Substitutions in a minibinder against Bartonella phage tail protein E

This site on Bartonella phage tail protein E mixes aliphatic side chains with acids, amides and lysines across helices and loops. A binder has to cover the greasy parts without leaving the polar groups stripped of water and short of partners.

The target sequence, possibly one domain of the protein: MTVQTSITHKLLIPVIFEGKEHTTITLQRPKTKDVQAIDKKEGIEQTIAMITRLSEWPHEAVGELDINDLASIGEILESFIKRRDTSTGKPPQNS

The starting 64-residue binder: QALFPRSPERTRRQMDSFIRLMEEARRAGDEEKVDAYRRLGAMELRLQNPALLEEFERRARRIQ

This is the structural model for those sequences.
Amino acid sequence: MTVQTSITHKLLIPVIFEGKEHTTITLQRPKTKDVQAIDKKEGIEQTIAMITRLSEWPHEAVGELDINDLASIGEILESFIKRRDTSTGKPPQNS
Amino acid sequence: QALFPRSPERTRRQMDSFIRLMEEARRAGDEEKVDAYRRLGAMELRLQNPALLEEFERRARRIQ
Repeated sequence: MTVQTSITHKLLIPVIFEGKEHTTITLQRPKTKDVQAIDKKEGIEQTIAMITRLSEWPHEAVGELDINDLASIGEILESFIKRRDTSTGKPPQNS
Repeated sequence: QALFPRSPERTRRQMDSFIRLMEEARRAGDEEKVDAYRRLGAMELRLQNPALLEEFERRARRIQ
């Protein structure tokens, strides 16, 4: 069974950088070194740093994310990290 | 079980940090930020120490 190595999230509000409109953000599956690199950060700074590392977006561009997109991305990362403990066959939820 | 466990002291500091962000957003009348910070705080606590999640949610409700 193939382990998913990245996840793509469609943004509520596109971000423009490097002369292009970005409507999605793609995050790589975190490695131990990514977690270690942000270990000393706290609060929202920790979340922002992880997103920057995993998306390879310029730091400035991550700062332009709509706050609701930032929250959704954080929750997606949590789910992505936990995927090893949860089967990919989990049924879709309508609520 | 926590995926990125932290000491109780450090986890409580994380909780306090998000609560302060929510309070600041509330004072500014920014409902979207209040909700976003609550979601992020809950996510961080689930990763670090889920046992503290009920306390965080209780404190967050008083702000919302």

Every structure and outcome here is a model's prediction rather than a measurement. Target residues are marked as such, and all others are the binder's. Each design is compared with the parent sequence, the best so far, which stays in place unless substitutions are carried forward.

If the binder takes arginine in place of Leu3 and isoleucine in place of Glu44, predicted binding goes down sharply. In the parent, loop residue Leu3 rests on target Lys82, and Glu44 in helix 2 hydrogen-bonds to target Gln46 and Thr47. Isoleucine cannot make those bonds, but the design has no reliable pose, and neither substitution can be singled out.

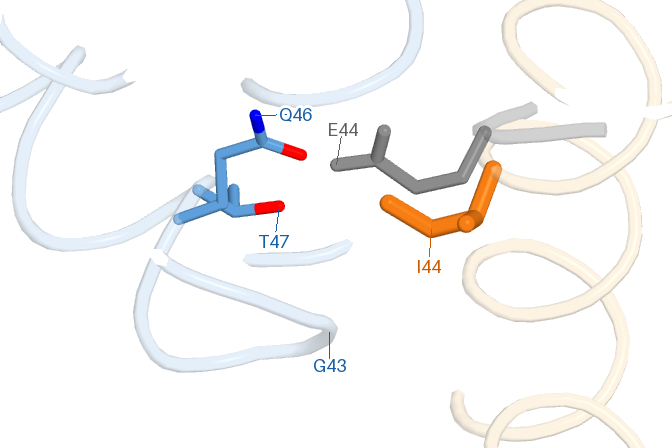
Isoleucine in place of Glu44 by target Gly43, Gln46 and Thr47, with the old side chain gray, the new orange and the target blue. Each close-up shows one of several predicted models, with close polar atoms joined by dashes; the discussion ignores those that don't recur across predictions.

With phenylalanine in place of both Leu3 and Leu40, and glutamine in place of Glu32, the binder is expected to bind far less avidly. Leu40, in helix 2, sits against target Ile44, Leu70 and Ala71, while Glu32 only grazes target Asn68. A ring may crowd that aliphatic patch, though no dependable complex emerges to show it.

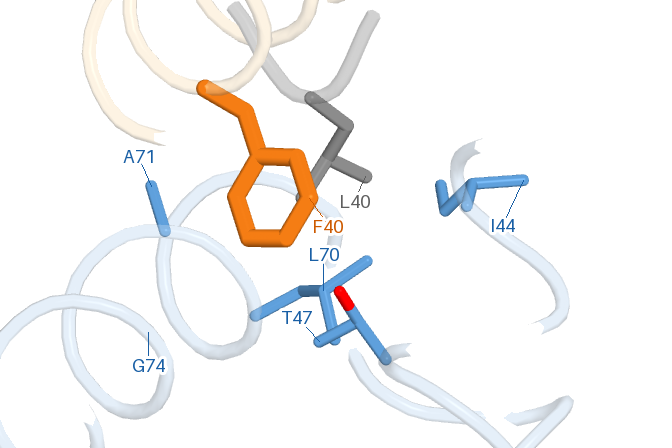
Phenylalanine in place of Leu40 by target Ile44, Leu70 and Ala71.

The design with tryptophan in place of Leu40 and tyrosine in place of Arg46 is modelled to engage much less strongly than the parent sequence. Its placement is uncertain. Bulk at position 40 is again suspect, but tyrosine also forfeits the salt bridge from Arg46 to target Glu78.

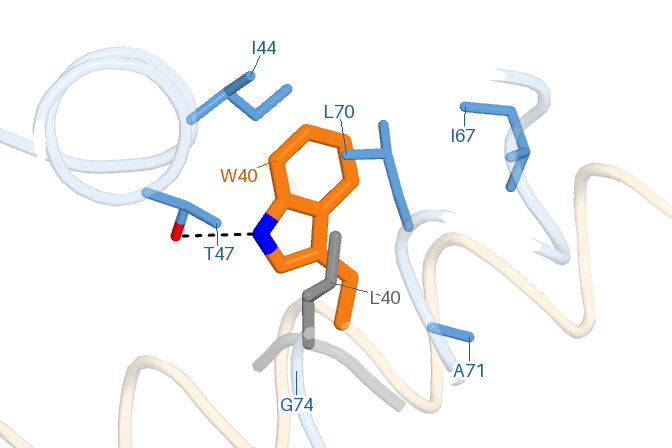
Tryptophan in place of Leu40 by target Ile44, Ile67, Leu70 and Ala71.

Introducing leucine in place of Phe4 raises predicted binding. Both side chains reach from the loop to target Val35 and Ile81, but Glu44 now also meets target Gly43, and Leu47 meets target Ile81. The smaller residue perhaps lets helix 2 settle closer. Leu4 is carried forward.

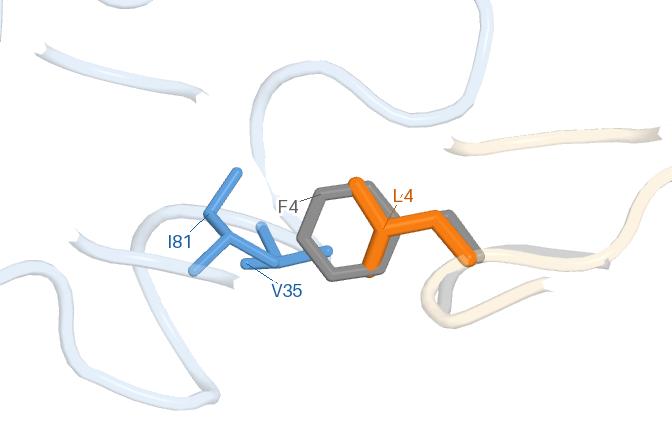
Leucine in place of Phe4 by target Val35 and Ile81.

For isoleucine in place of Leu4 and tyrosine in place of both Arg10 and Glu44, the computed effect is strongly unfavorable. Ile4 keeps target Val35 but loses target Ile81. In helix 1, Tyr10 gives up a salt bridge and backbone hydrogen bond to target Asp39, and elsewhere Leu40 leaves target Ile44. Both tyrosines find new hydrogen bonds, apparently without repaying these losses.

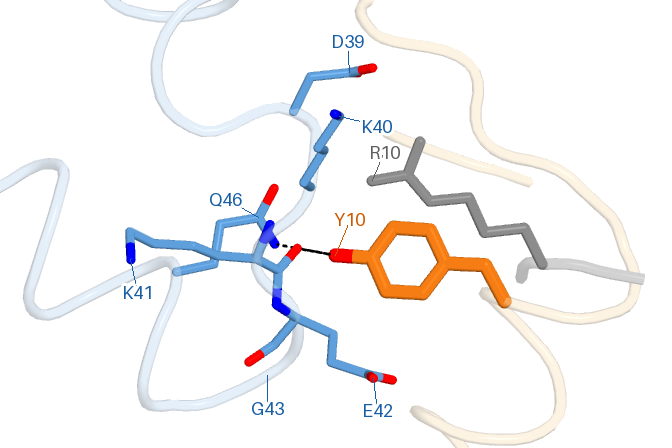
Tyrosine in place of Arg10 by target Asp39, Lys41, Glu42 and Gln46.

If aspartate goes in place of Glu44 and histidine in place of Gln48, predicted binding goes down. The shorter acid loses its contact with target Gly43 and its hydrogen bond to target Thr47. His48, like the glutamine, only brushes target Gln46, so nothing seems to compensate.

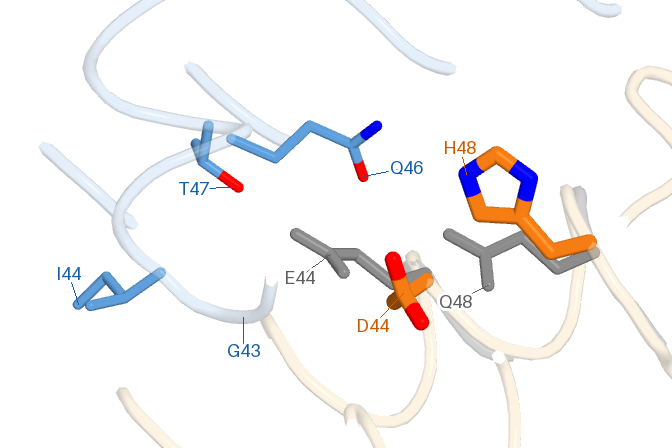
Aspartate and histidine in place of Glu44 and Gln48 by target Gly43, Gln46 and Thr47.

With tryptophan in place of Leu3 and tyrosine in place of both Arg6 and Leu47, the binder is predicted to bind far less avidly. Both parent leucines lie against target Ile81, and loop residue Arg6 pairs with target Asp39. Added bulk and lost charge could each matter, but the model cannot place this design with confidence.

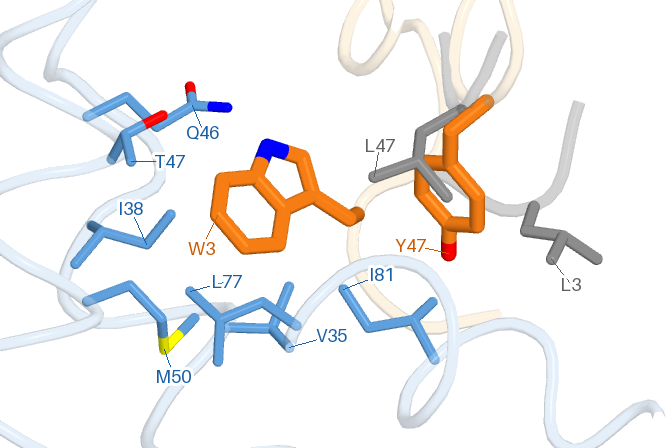
Tryptophan and tyrosine in place of Leu3 and Leu47, overlaid on the parent's pose by target Val35 and Ile81.

The design with methionine in place of Leu21, leucine in place of Glu44 and glycine in place of Leu47 is computed to engage much more weakly. Leu21 touches target Ile44 in the parent, and Leu47 covers target Glu78 and Ile81. No credible pose results. Glycine removes a side chain and may loosen the helix, while Leu44 cannot hydrogen-bond to target Thr47.

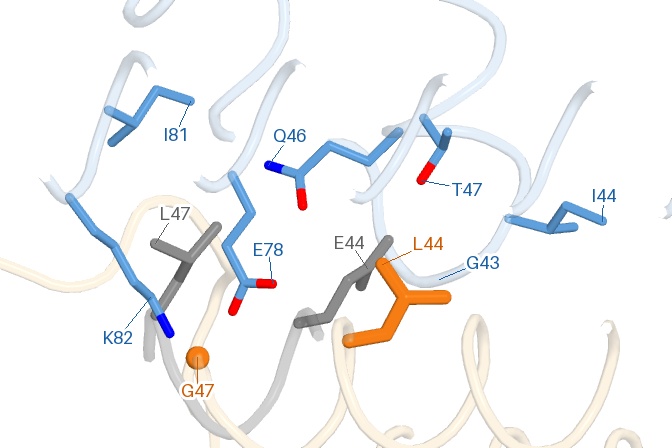
Leucine and glycine in place of Glu44 and Leu47 by target Thr47, Glu78 and Ile81.

Introducing glycine in place of Ser17 and serine in place of Glu32 raises modelled binding. Glu32 lies near the like-charged target Asp66, whereas neutral Ser32 hydrogen-bonds to target Asn68, which Ala36 now touches too. Position 17 loses only a glancing contact with target Gly43. Relief of repulsion is plausible, though not isolated. Both substitutions are carried forward.

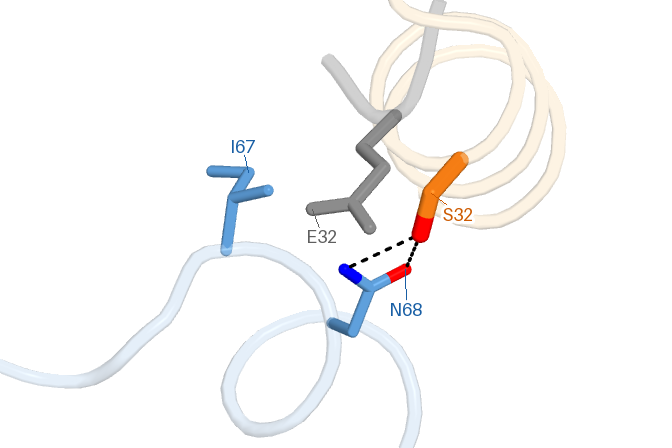
Serine in place of Glu32 by target Ile67 and Asn68.

For leucine in place of Tyr37, tyrosine in place of Glu44 and phenylalanine in place of Arg46, the predicted effect is strongly unfavorable. Helix 2 loses the ring covering target Ile44 and Ile67, the acid bonded to target Thr47 and the charge facing target Glu78. Without a trustworthy pose, their shares remain unknown.

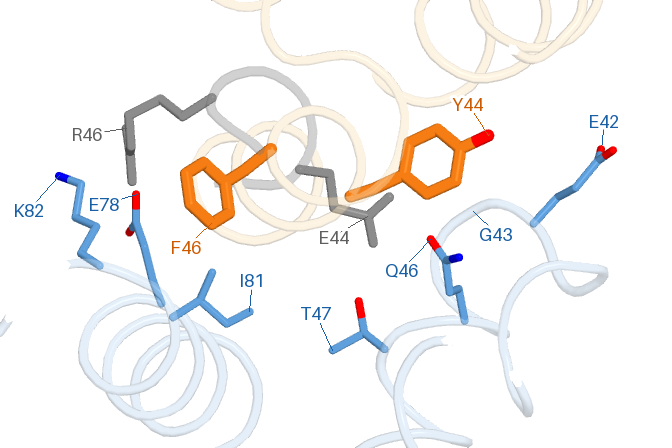
Tyrosine and phenylalanine in place of Glu44 and Arg46 by target Thr47, Glu78 and Lys82.

If the binder takes valine in place of Thr11, aspartate in place of Glu44 and histidine in place of Gln48, predicted binding goes up. Asp44 again loses target Thr47, but His48 now hydrogen-bonds to target Gln46. Leu3, Leu4 and Met43 gain target Val35, Asp39 and Ala71 respectively, although Arg13 loses its salt bridge to target Glu42. Asp44 and His48 fare worse without Val11, Gly17 and Ser32, so context seems to matter. Position 11 makes no lasting target contact that would explain it. All three substitutions are carried forward.

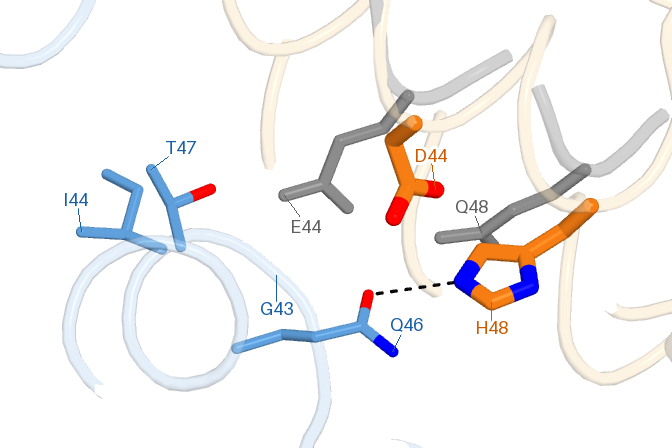
Aspartate and histidine in place of Glu44 and Gln48 by target Gly43, Gln46 and Thr47.

With serine in place of Phe18, the binder is expected to bind far less avidly. The ring projects from helix 1 onto target Gly43 and Ile44. Small, polar serine keeps neither contact, probably leaving that surface uncovered.

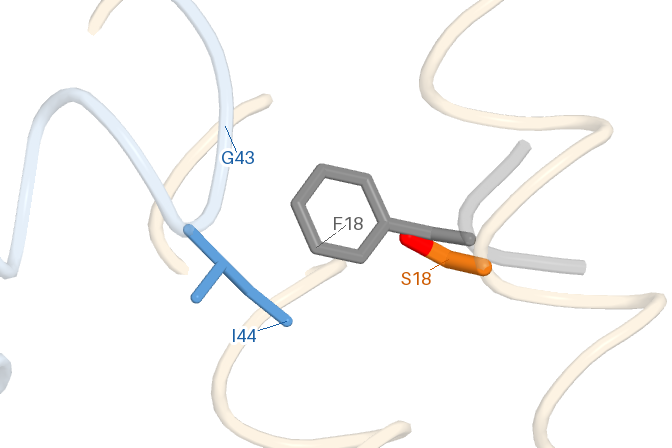
Serine in place of Phe18 by target Gly43 and Ile44.

The design with threonine in place of His48 is modelled to engage less strongly than the parent sequence. The hydrogen bond to target Gln46 disappears, presumably because threonine is too short to reach.

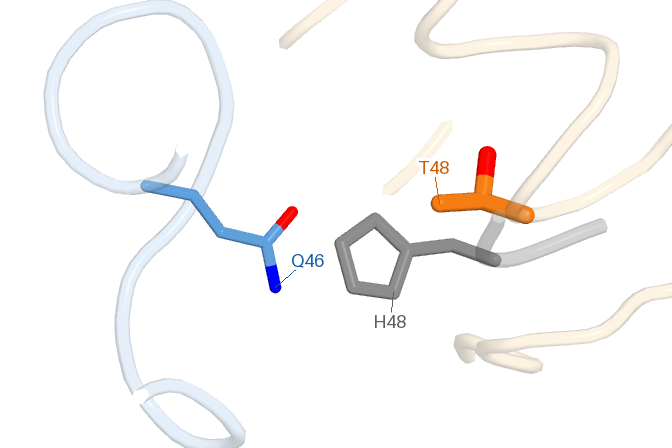
Threonine in place of His48 by target Gln46.

Introducing lysine in place of Ala36, histidine in place of Arg39 and arginine in place of Met43 greatly lowers predicted binding. In the parent, this face of helix 2 tracks the target helix from its Ile67 to its Glu75. Long, charged side chains may not fit at positions 36 and 43, and histidine probably loses the salt bridge to target Glu75, but the pose is unresolved.

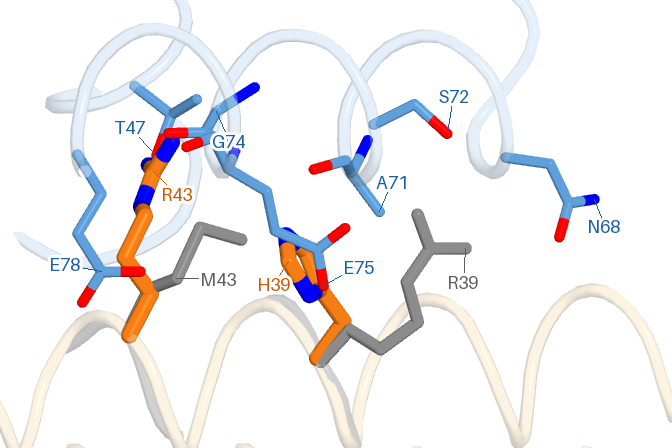
Histidine and arginine in place of Arg39 and Met43, overlaid on the parent's pose by target Ala71 and Glu75.

For alanine in place of Arg39, the computed effect is strongly unfavorable. Arginine lies along target Ala71, hydrogen-bonds to target Ser72 and forms a salt bridge with target Glu75. Alanine merely skims target Ala71, and Met43 loses packing too, suggesting that both reach and charge count.

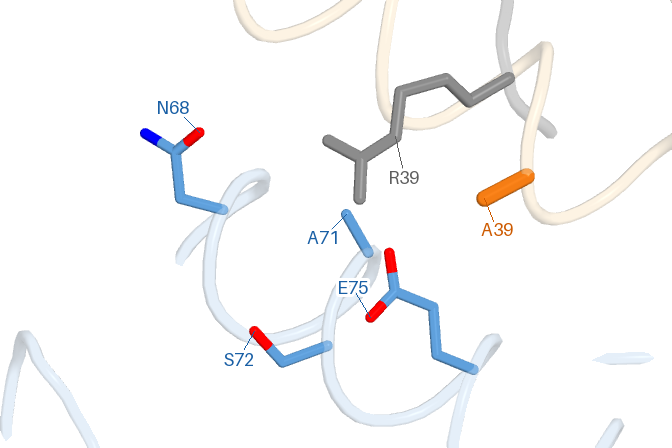
Alanine in place of Arg39 by target Ala71, Ser72 and Glu75.

If tyrosine goes in place of Arg6, predicted binding goes down. A salt bridge to target Asp39 and hydrogen bonds to the backbone of target Asp39 and Lys41 give way to a bond with target Gln46. Arg10 takes over at target Asp39, which may cushion the loss.

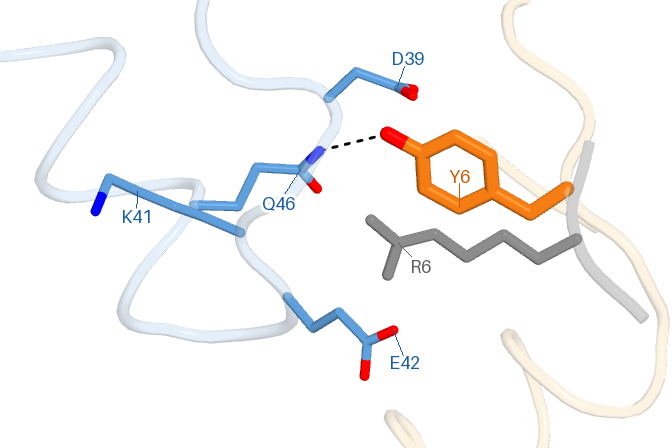
Tyrosine in place of Arg6 by target Asp39, Lys41 and Gln46.

With leucine in place of Phe18, the binder is predicted to bind far less avidly. Like serine, leucine loses hold of target Gly43 and Ile44. Hydrophobicity alone seems insufficient, and the ring's reach and flat face probably suit the exposed backbone of glycine.

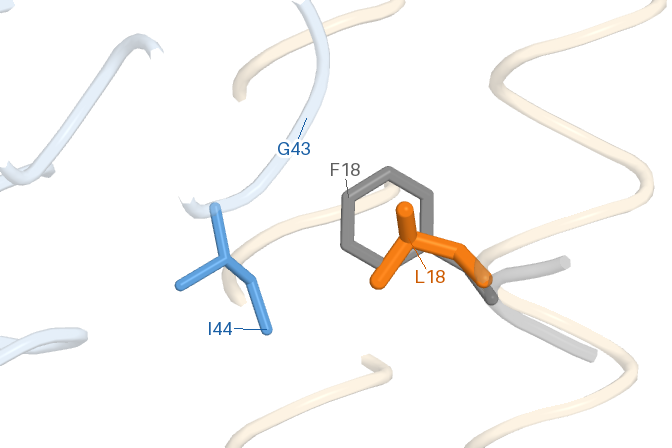
Leucine in place of Phe18 by target Gly43 and Ile44.

The design with methionine in place of Ala36 is computed to engage much less strongly. Alanine nestles against target Ile67 and Asn68, and with methionine no convincing complex forms. This suggests little spare room, consistent with the earlier design containing Lys36.

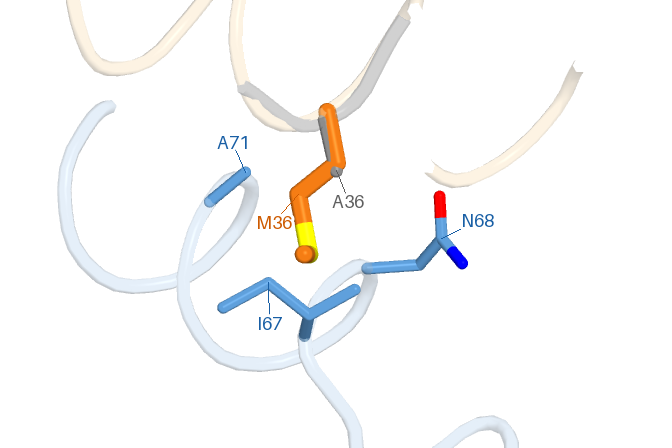
Methionine in place of Ala36, overlaid on the parent's pose by target Ile67, Asn68 and Ala71.

Introducing phenylalanine in place of Leu4, glutamate in place of Ser32 and arginine in place of His48 greatly lowers modelled binding. Phe4 spreads onto target Ile38 and Gln46, and Arg48 keeps the bond to the latter. However, Glu32 loses the bond to target Asn68, and Met43 slips from target Ala71 and Glu75. The reversions at positions 4 and 32 are likely contributors, though Arg48 cannot be cleared.

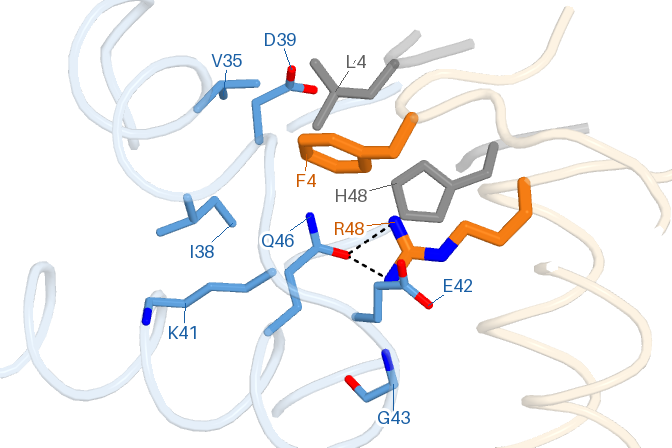
Phenylalanine and arginine in place of Leu4 and His48 by target Val35, Ile38, Asp39 and Gln46.

The best design overall carries Leu4, Val11, Gly17, Ser32, Asp44 and His48. Its interface is confidently modelled, and it is predicted to bind far better than the start.

Its sequence: QALLPRSPERVRRQMDGFIRLMEEARRAGDESKVDAYRRLGAMDLRLHNPALLEEFERRARRIQ

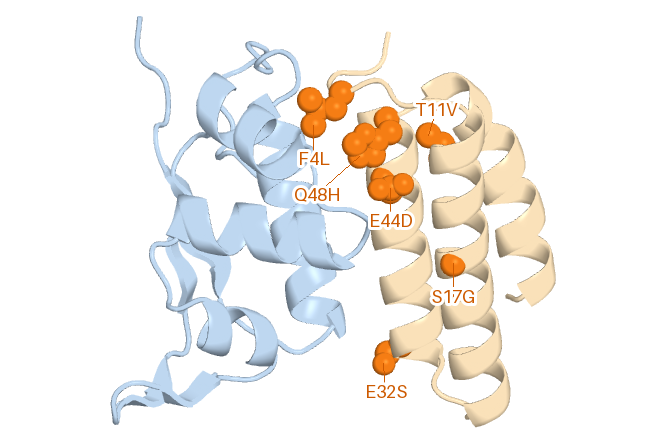
The final complex, with the target pale blue, the binder pale orange and side chains that differ from the start as orange spheres.

The predictions favor a closely fitted nonpolar core: an aromatic ring at position 18 over target Gly43 and Ile44, a small residue at 36 against target Ile67 and Asn68, and leucine rather than phenylalanine at 4 beside target Val35. Tyr37, Leu40 and Met43 complete this surface, though they are varied only alongside other substitutions.

Around that core, they favor arginine at 39 for target Ser72 and Glu75, and at 6 for target Asp39, with Arg10 and Arg46 retained opposite target Glu42 and Glu78. Histidine at 48 suits target Gln46, and a small, neutral hydrogen-bonding residue at 32 appears to suit target Asn68. They argue against shrinking positions 18 or 39 and enlarging 36, and less directly against rings at 40 or an acid at 32 near target Asp66.